Nanobody variants against a Bacteroidota/Chlorobiota histidine kinase

The target was a histidine kinase from the Bacteroidota/Chlorobiota group, or possibly one domain of it.

Target sequence: MNKNGAIIIIEDDADDQEFFSEVFKELNYKNEIIFFNDGQEALDYLIGNSIEPFIVISDINMPKLNGLELRKQIHENESLRLKTIPYLFFTTSAAQEAVIEAYSKSIQGFFVKPSSFEGLKSTMKTIVEYWQKCESPNFVE

Starting nanobody sequence: QLQLVESGGGLVQAGGSMRLSCAASRNDGINSIGWHRQAPGKQRELVAKIIYDNPIYADSVKGRFTISRDNTKNTVYLQMNSLKVEDTAVYYCAARLGEEMDDYWGQGTQVTVSS

Predicted complex (target, then binder):
């Protein structure tokens, strides 16, 4: 985990991307915010980039490579730097089976996306402050 | 399908105020709705929009323009105060339904600010 690294947001809905962007503008963290439209572009970036990100925030339902499959491929990667990144799911649906499956893949959190500005801001603030205070917040391996 | 109908445009003196309205043919499933403008010879640019419950403004209109939504009337308003000559443009209502890639656009309404 790199506390100064980018916050990666993987979201295929342009309105949701902009909603995240507006929340992070108001929170005003120094971290770079990087958006990807699909899991494959995010995976290619994570594998090809030598600078470890801070956290990954991912939707489950995405084109090309869904969020659960993305998490699996990161977990199976031999690079320890990729395995130590906090990985959090945000989705519009929280069916119990999806939640159980996500936690079976050793994620660090599963959230239903708030559709209010204050709700999303509160959630993002909680997540960032938690991981900023952690010495070893990742589920290692 | 979504239909958007603008009204309220016209001529106004600099420093004046004007309110634009956009009536939507439905209210459910609209993730974002708002206003863009295009001045002669310029690219269309965002003015203001509401994503879910959050208004977003272009820097050039912050503090002067206010966007609001009346869900009982399926209508979005743009209150434009302290108008400047550079606010002269065709103003378009635009909206996006959830999970759709394309925006829906109104026909546009002319706003002219005279010095």
């Amino acid at each position: 985990m790199n506390k100064n690294g980018a916050i990666i947001i993987i979201e295929d809905d342009a309105d949701d991307q902009e909603f995240f962007s507006e929340v992070f503008k108001e929170l005003n963290y120094k971290n770079e915010i990087i958006f990807f439209n699909d899991g494959q572009e995010a995976l290619d970036y994570l594998i090809g980039n030598s600078i470890e990100p801070f956290i990954v925030i991912s939707d489950i339902n995405m084109p090309k490579l869904n969020g659960l499959e993305l998490r699996k491929q990161i977990h199976e990667n031999e690079s320890l730097r990729l395995k130590t990144i906090p990985y959090l799911f945000f989705t519009t649906s929280a069916a119990q089976e999806a939640v159980i499956e996500a936690y079976s893949k050793s994620i660090q959190g599963f959230f239903v996306k708030p559709s209010s500005f204050e709700g999303l801001k509160s959630t993002m603030k909680t997540i960032v402050e938690y991981w900023q205070k952690c010495e070893s917040p990742n589920f290692v391996e | 399908q979504l239909q958007l109908v603008e009204s309220g445009g016209g001529l106004v003196q600099a420093g004046g105020s004007m309110r634009l309205s956009c009536a939507a043919s439905r209210n459910d499933g609209i993730n974002s709705i708002g206003w863009h403008r295009q001045a002669p010879g310029k690219q269309r640019e965002l003015v203001a929009k509401i994503i879910y419950d959050n208004p977003i403004y272009a820097d050039s209109v912050k503090g002067r323009f206010t966007i609001s939504r009346d869900n009982t009337k399926n209508t979005v308003y743009l209150q434009m105060n302290s108008l400047k000559v550079e606010d002269t443009a065709v103003y378009y209502c635009a909206a996006r339904l959830g999970e759709e890639m394309d925006d829906y656009w109104g026909q546009g309404t002319q706003v002219t600010v005279s010095s």

All complex structures, and all effects on binding judged from them, were computed rather than measured.

1. The first candidate changed binder glutamate 99 to arginine and methionine 101 to lysine, both in CDR3 (numbering is sequential along each chain). Glu99 had grazed target Asp13, and Met101 had no stable contact. If tested, this candidate was predicted to come out ahead of the starting design, and it became the reference. Arg99 formed salt bridges with target Glu11, Asp12, Asp16 and Asp59 and rested against Asp13, though near the like-charged Lys113. Lys101 found no steady partner, so charge matching at 99 was the likelier cause, but neither mutation was isolated.

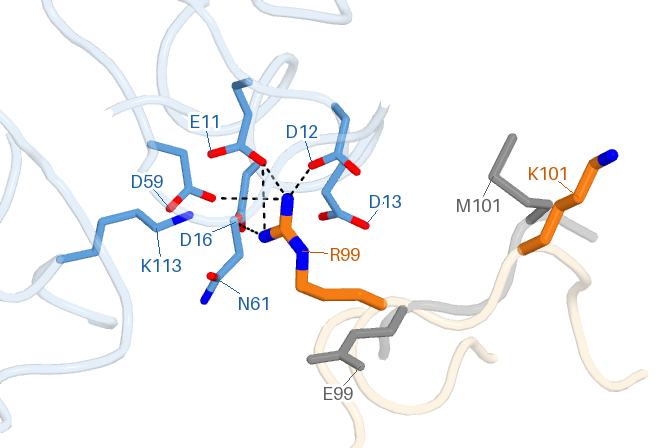
Glutamate 99 to arginine and methionine 101 to lysine, with old side chains gray, new ones orange, and target residues including Glu11, Asp12, Asp16 and Asp59 blue. In every panel, a dashed line is a polar contact in that particular model; the discussion ignores those that don't recur across predictions.

2. Binder aspartate 53 was changed to methionine, isoleucine 56 to phenylalanine and arginine 96 to asparagine. In CDR2, Asp53 had touched target Ser116 and Phe117, hydrogen-bonding to the latter's backbone, and Ile56 had lain against target Glu18 and Glu22. In CDR3, Arg96 had formed salt bridges with target Asp13 and Asp15. In predicted binding, the candidate was far inferior to the reference. It could not be placed reliably, possibly because two polar anchors were removed together.

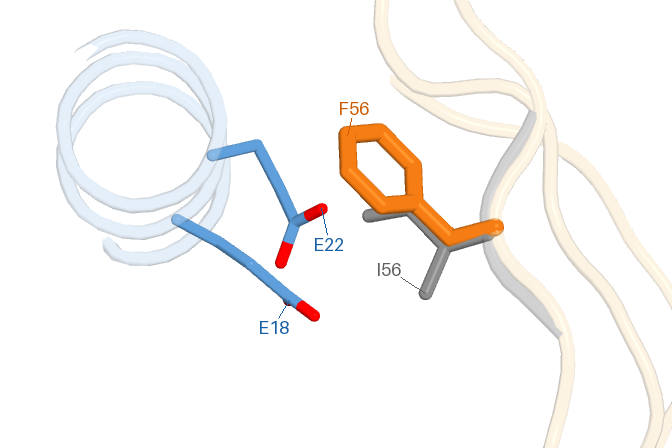
Isoleucine 56 to phenylalanine, overlaid on the reference pose beside target Glu18 and Glu22.

3. Binder arginine 99, which bridged four target carboxylates, was changed to tyrosine. All told, the variant was expected to bind about as well as the reference, which was retained. Tyr99 lay against target Asp13, Asp16 and Thr92 and hydrogen-bonded to Asp16, while binder Arg96 lost its packing against target Asp15. The new contacts apparently offset the missing salt bridges.

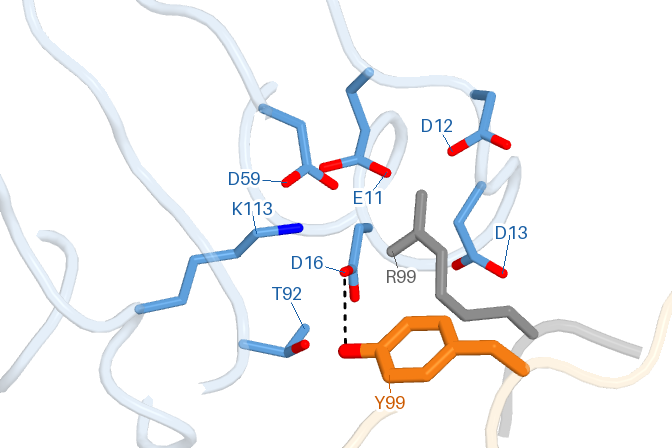
Arginine 99 to tyrosine among target residues including Asp13, Asp16 and Thr92.

4. In the binder's CDR2, lysine 49 was changed to asparagine, isoleucine 51 to tyrosine and asparagine 54 to isoleucine. Lys49 had paired with target Glu18, Ile51 had sat against target Asp15, Glu18 and Phe19, and Asn54 against target Phe19 and Phe117. As modelled, the variant engaged the target much less strongly than the reference did. No dependable binding geometry emerged; the lost salt bridge or crowding at 51 may have contributed.

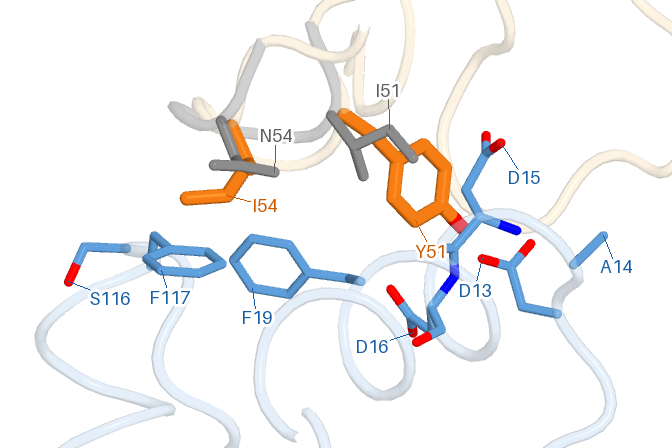
Isoleucine 51 to tyrosine and asparagine 54 to isoleucine, overlaid on the reference pose near target Asp15, Phe19 and Phe117.

5. This candidate changed binder tyrosine 52 to arginine, aspartate 53 to lysine and arginine 99 to tyrosine. Tyr52 had hydrogen-bonded to target Asp16 and touched Phe19 and Ser115; Asp53 had held the target's Phe117 backbone, and Arg99 its acidic cluster. The prediction was a large regression from the reference, with no trustworthy placement. Since Tyr99 alone had been tolerated, the CDR2 mutations were the likelier cause.

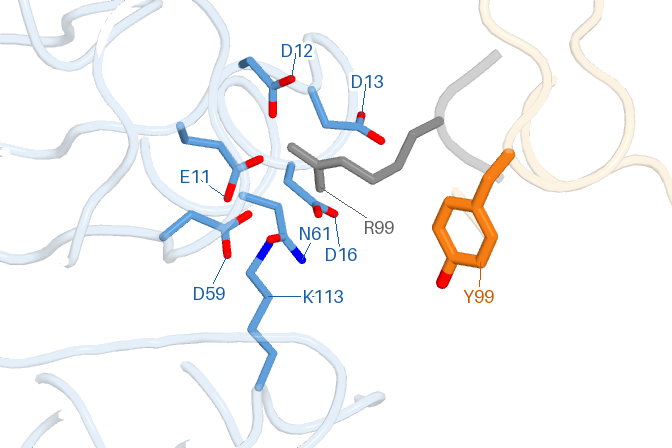
Arginine 99 to tyrosine near target Glu11, Asp12, Asp16 and Asp59.

6. Binder lysine 49 was changed to isoleucine, tyrosine 52 to serine and arginine 96 to valine. The two basic residues had paired with target Glu18, Asp13 and Asp15, and Tyr52 had hydrogen-bonded to target Asp16. If tested, the candidate was expected to fall far behind the reference. Its position on the target was uncertain, plausibly because several acidic target residues lost partners at once.

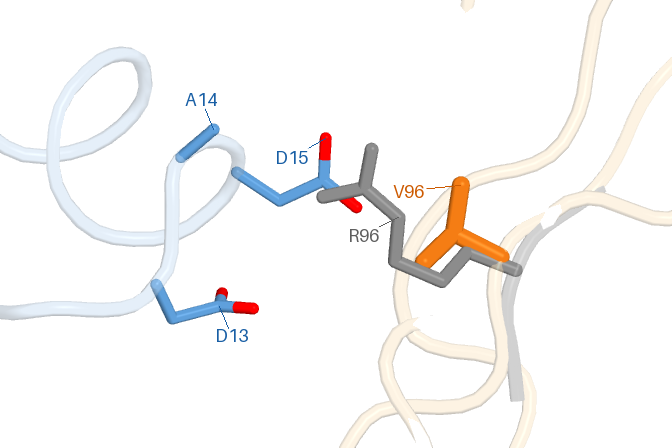
Arginine 96 to valine, overlaid on the reference pose beside target Asp13, Ala14 and Asp15.

7. Binder arginine 99, facing target Glu11, Asp12, Asp16 and Asp59, was changed to phenylalanine. In terms of computed binding, this made the candidate far inferior to the reference. No contacts could be assigned with confidence. Phenylalanine lacks only the hydroxyl of the tolerated tyrosine, suggesting that a bulky group among these carboxylates needed to donate a hydrogen bond.

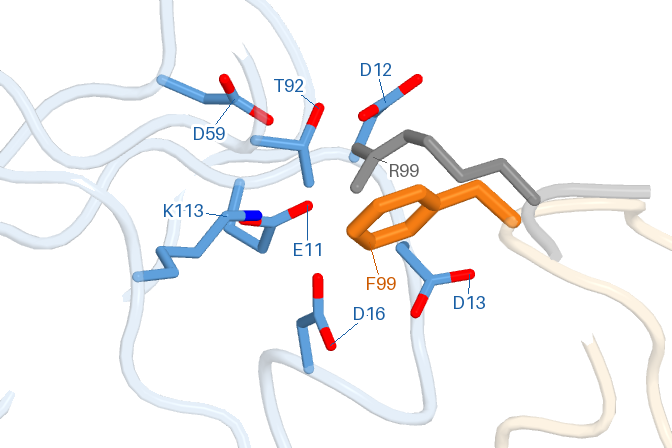
Arginine 99 to phenylalanine, overlaid on the reference pose near target Glu11, Asp12, Asp16 and Asp59.

8. Binder asparagine 54, which touched target Phe19 and Phe117, was changed to tyrosine. Overall, the variant was predicted to bind more strongly, and it became the reference. Tyr54 kept both contacts and also reached target Glu22, forming a hydrogen bond. Its ring probably suited the two phenylalanines while its hydroxyl served the adjacent carboxylate.

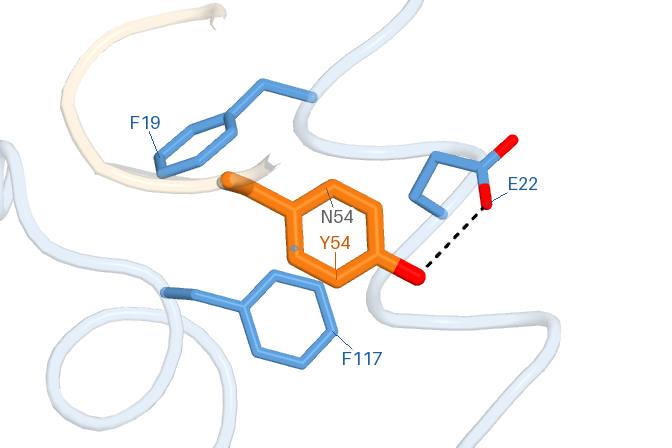
Asparagine 54 to tyrosine with target Phe19, Glu22 and Phe117.

9. Binder serine 32 was changed to alanine, aspartate 53 to glycine and arginine 99 to alanine. Ser32, in CDR1, had touched target Asp15; Asp53 had met target Ser116 and Phe117, and Arg99 the acidic cluster. The modelled variant engaged the target far less strongly than the reference did. It had no reliable orientation, perhaps because all three loops lost contacts together; no single mutation could be blamed.

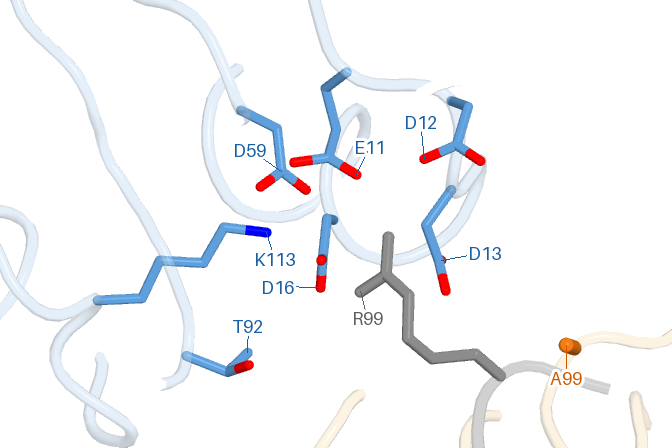
Arginine 99 to alanine near target Glu11, Asp12, Asp16 and Asp59.

10. Binder tyrosine 54, in contact with target Phe19, Glu22 and Phe117, was changed to alanine. The computed result was a regression from the reference. Ala54 still touched both phenylalanines but no longer reached Glu22, supporting the inference that tyrosine's reach and hydroxyl mattered.

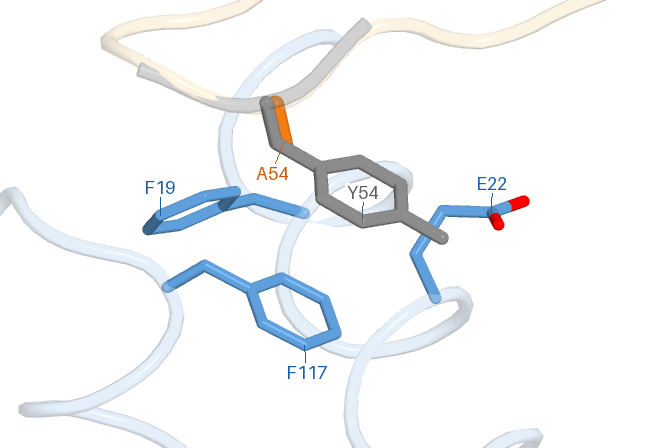
Tyrosine 54 to alanine with target Phe19, Glu22 and Phe117.

11. This candidate changed binder aspartate 53 to proline, arginine 96 to phenylalanine and arginine 99 to leucine. Asp53 had bonded to the target's Phe117 backbone, and the arginines to six target carboxylates. If tested, it was predicted to trail the reference by a wide margin. No credible complex resulted, presumably because nonpolar side chains could not satisfy those polar partners.

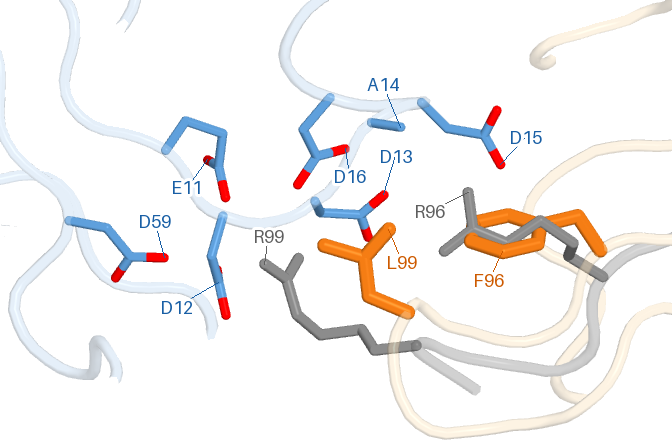
Arginine 99 to leucine and arginine 96 to phenylalanine, overlaid on the reference pose near target Asp12, Asp13, Asp15 and Asp16.

12. In the binder's CDR3, leucine 97 was changed to phenylalanine, glycine 98 to proline and arginine 99 to alanine. Only Arg99 had made steady contacts, chiefly with the acidic cluster. In predicted binding, the candidate was superior to the reference and replaced it. Pro98 rested against target Asp13, while Phe97 and Ala99 had no stable partners. Binder Asn31 gained hydrogen bonds to target Asp13 and Asp16, and binder Arg96 lost its salt bridge to target Asp15. A stiffer, reseated loop may have outweighed the lost charge pairs, although the mutations were not separated here.

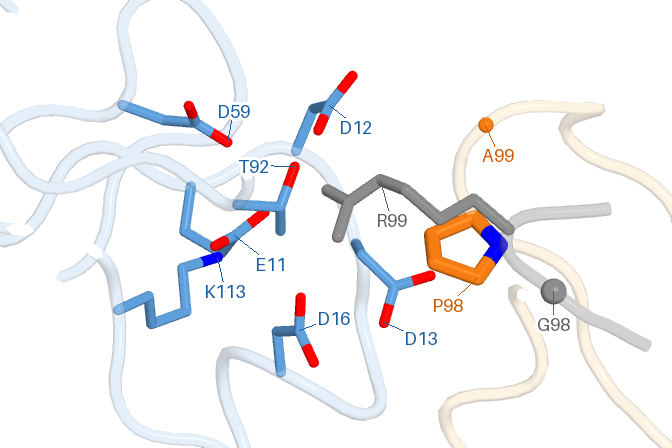
Arginine 99 to alanine and glycine 98 to proline near target Asp12, Asp13 and Asp16.

13. Binder asparagine 31 was changed to leucine and tyrosine 52 to arginine. Both had hydrogen-bonded to target Asp16, and Asn31 also to target Asp13. All told, the variant was expected to bind more weakly than the reference. Leu31 merely lay against target Asp13, Asp15 and Asp16. Arg52 paired with target Asp16 and still touched Phe19 and Ser115, but approached Lys113. Binder Arg96 traded packing for a salt bridge at target Asp15, and target Asp13 lost binder Pro98 but bonded to the binder's Ala99 backbone. Either the lost Asn31 hydrogen bonds or repulsion from target Lys113 could explain the decline.

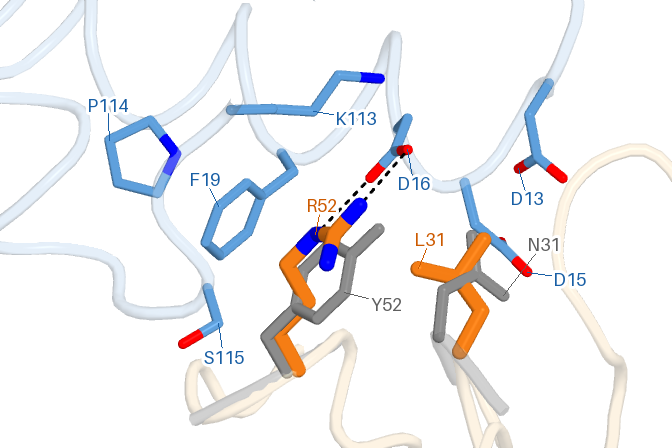
Tyrosine 52 to arginine and asparagine 31 to leucine near target Asp13, Asp16, Phe19 and Lys113.

14. Binder proline 98, which lay against target Asp13, was returned to glycine. In the model, this variant engaged the target less strongly than the reference did. Gly98 only brushed Asp13, and binder Asn31 lost its hydrogen bond to target Asp16. Proline therefore appeared to contribute in its own right, perhaps through both direct contact and loop rigidity.

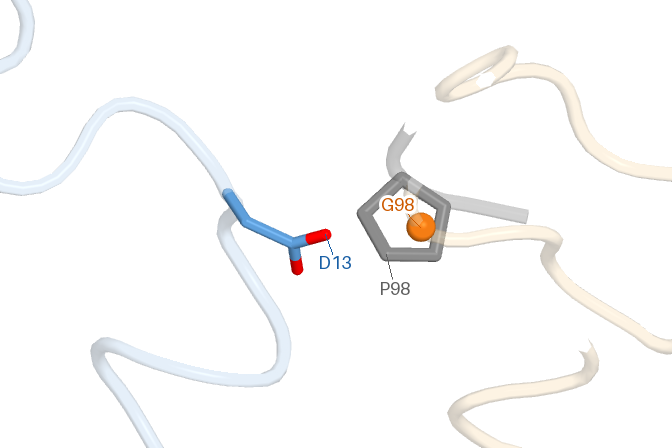
Proline 98 to glycine beside target Asp13.

15. Binder isoleucine 56 was changed to valine and arginine 96 to lysine. Ile56 had touched target Glu18, while Arg96 had paired with target Asp13 and touched Asp15. The prediction was essentially no change from the reference, which was retained. Val56 still met target Glu18, and Lys96 formed salt bridges with both aspartates, so these conservative mutations probably preserved the relevant chemistry.

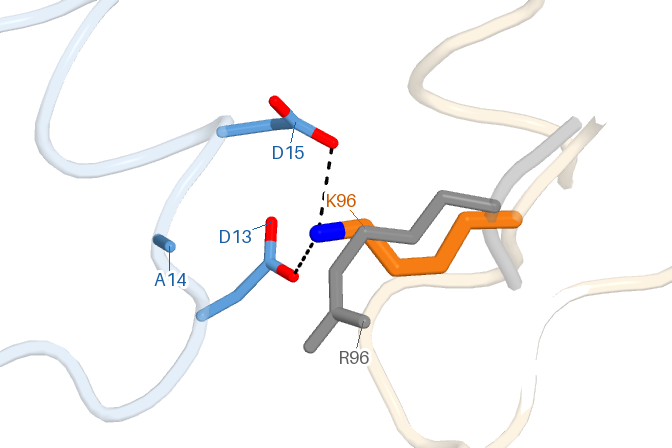
Arginine 96 to lysine with target Asp13, Ala14 and Asp15.

Candidate 12 was the best overall, with a confidently modelled interface and predicted binding far better than that of the starting design. It carried Tyr54, Phe97, Pro98, Ala99 and Lys101.

Final sequence: QLQLVESGGGLVQAGGSMRLSCAASRNDGINSIGWHRQAPGKQRELVAKIIYDYPIYADSVKGRFTISRDNTKNTVYLQMNSLKVEDTAVYYCAARFPAEKDDYWGQGTQVTVSS

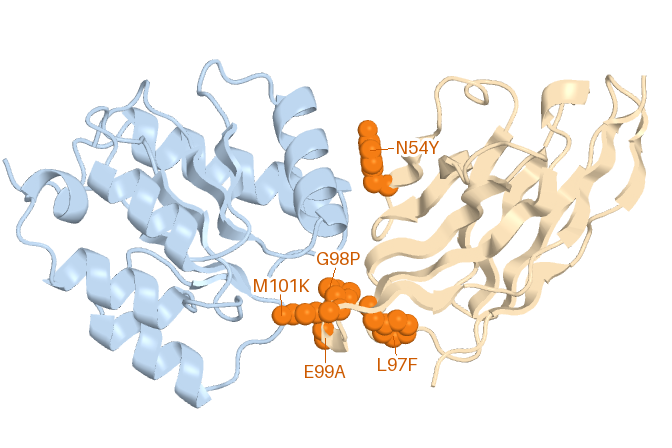
The final complex, with the target pale blue, the binder pale orange and side chains differing from the start as orange spheres.

The predictions favored a binder that met the target's acidic surface with hydrogen-bond donors and positive charges while covering target Phe19 and Phe117. CDR2 carried much of the interface: Lys49 for target Asp15 and Glu18, aliphatic residues at 51 and 56 against the helix, Tyr52 for target Asp16 and Phe19, Asp53 for the target's Phe117 backbone, and Tyr54 for both phenylalanines and target Glu22. Around target Asp13 to Asp16, the binder used polar Asn31 and Ser32, arginine or lysine at 96, and Pro98. Among these, only Tyr54 and Pro98 were supported by single mutations. Position 99 depended on context, accepting arginine or tyrosine, or alanine alongside Phe97 and Pro98. The predictions disfavored phenylalanine at 99, alanine at 54, glycine at 98 in the final loop, and combined mutations that stripped polar contacts from CDR1, CDR2 or position 96.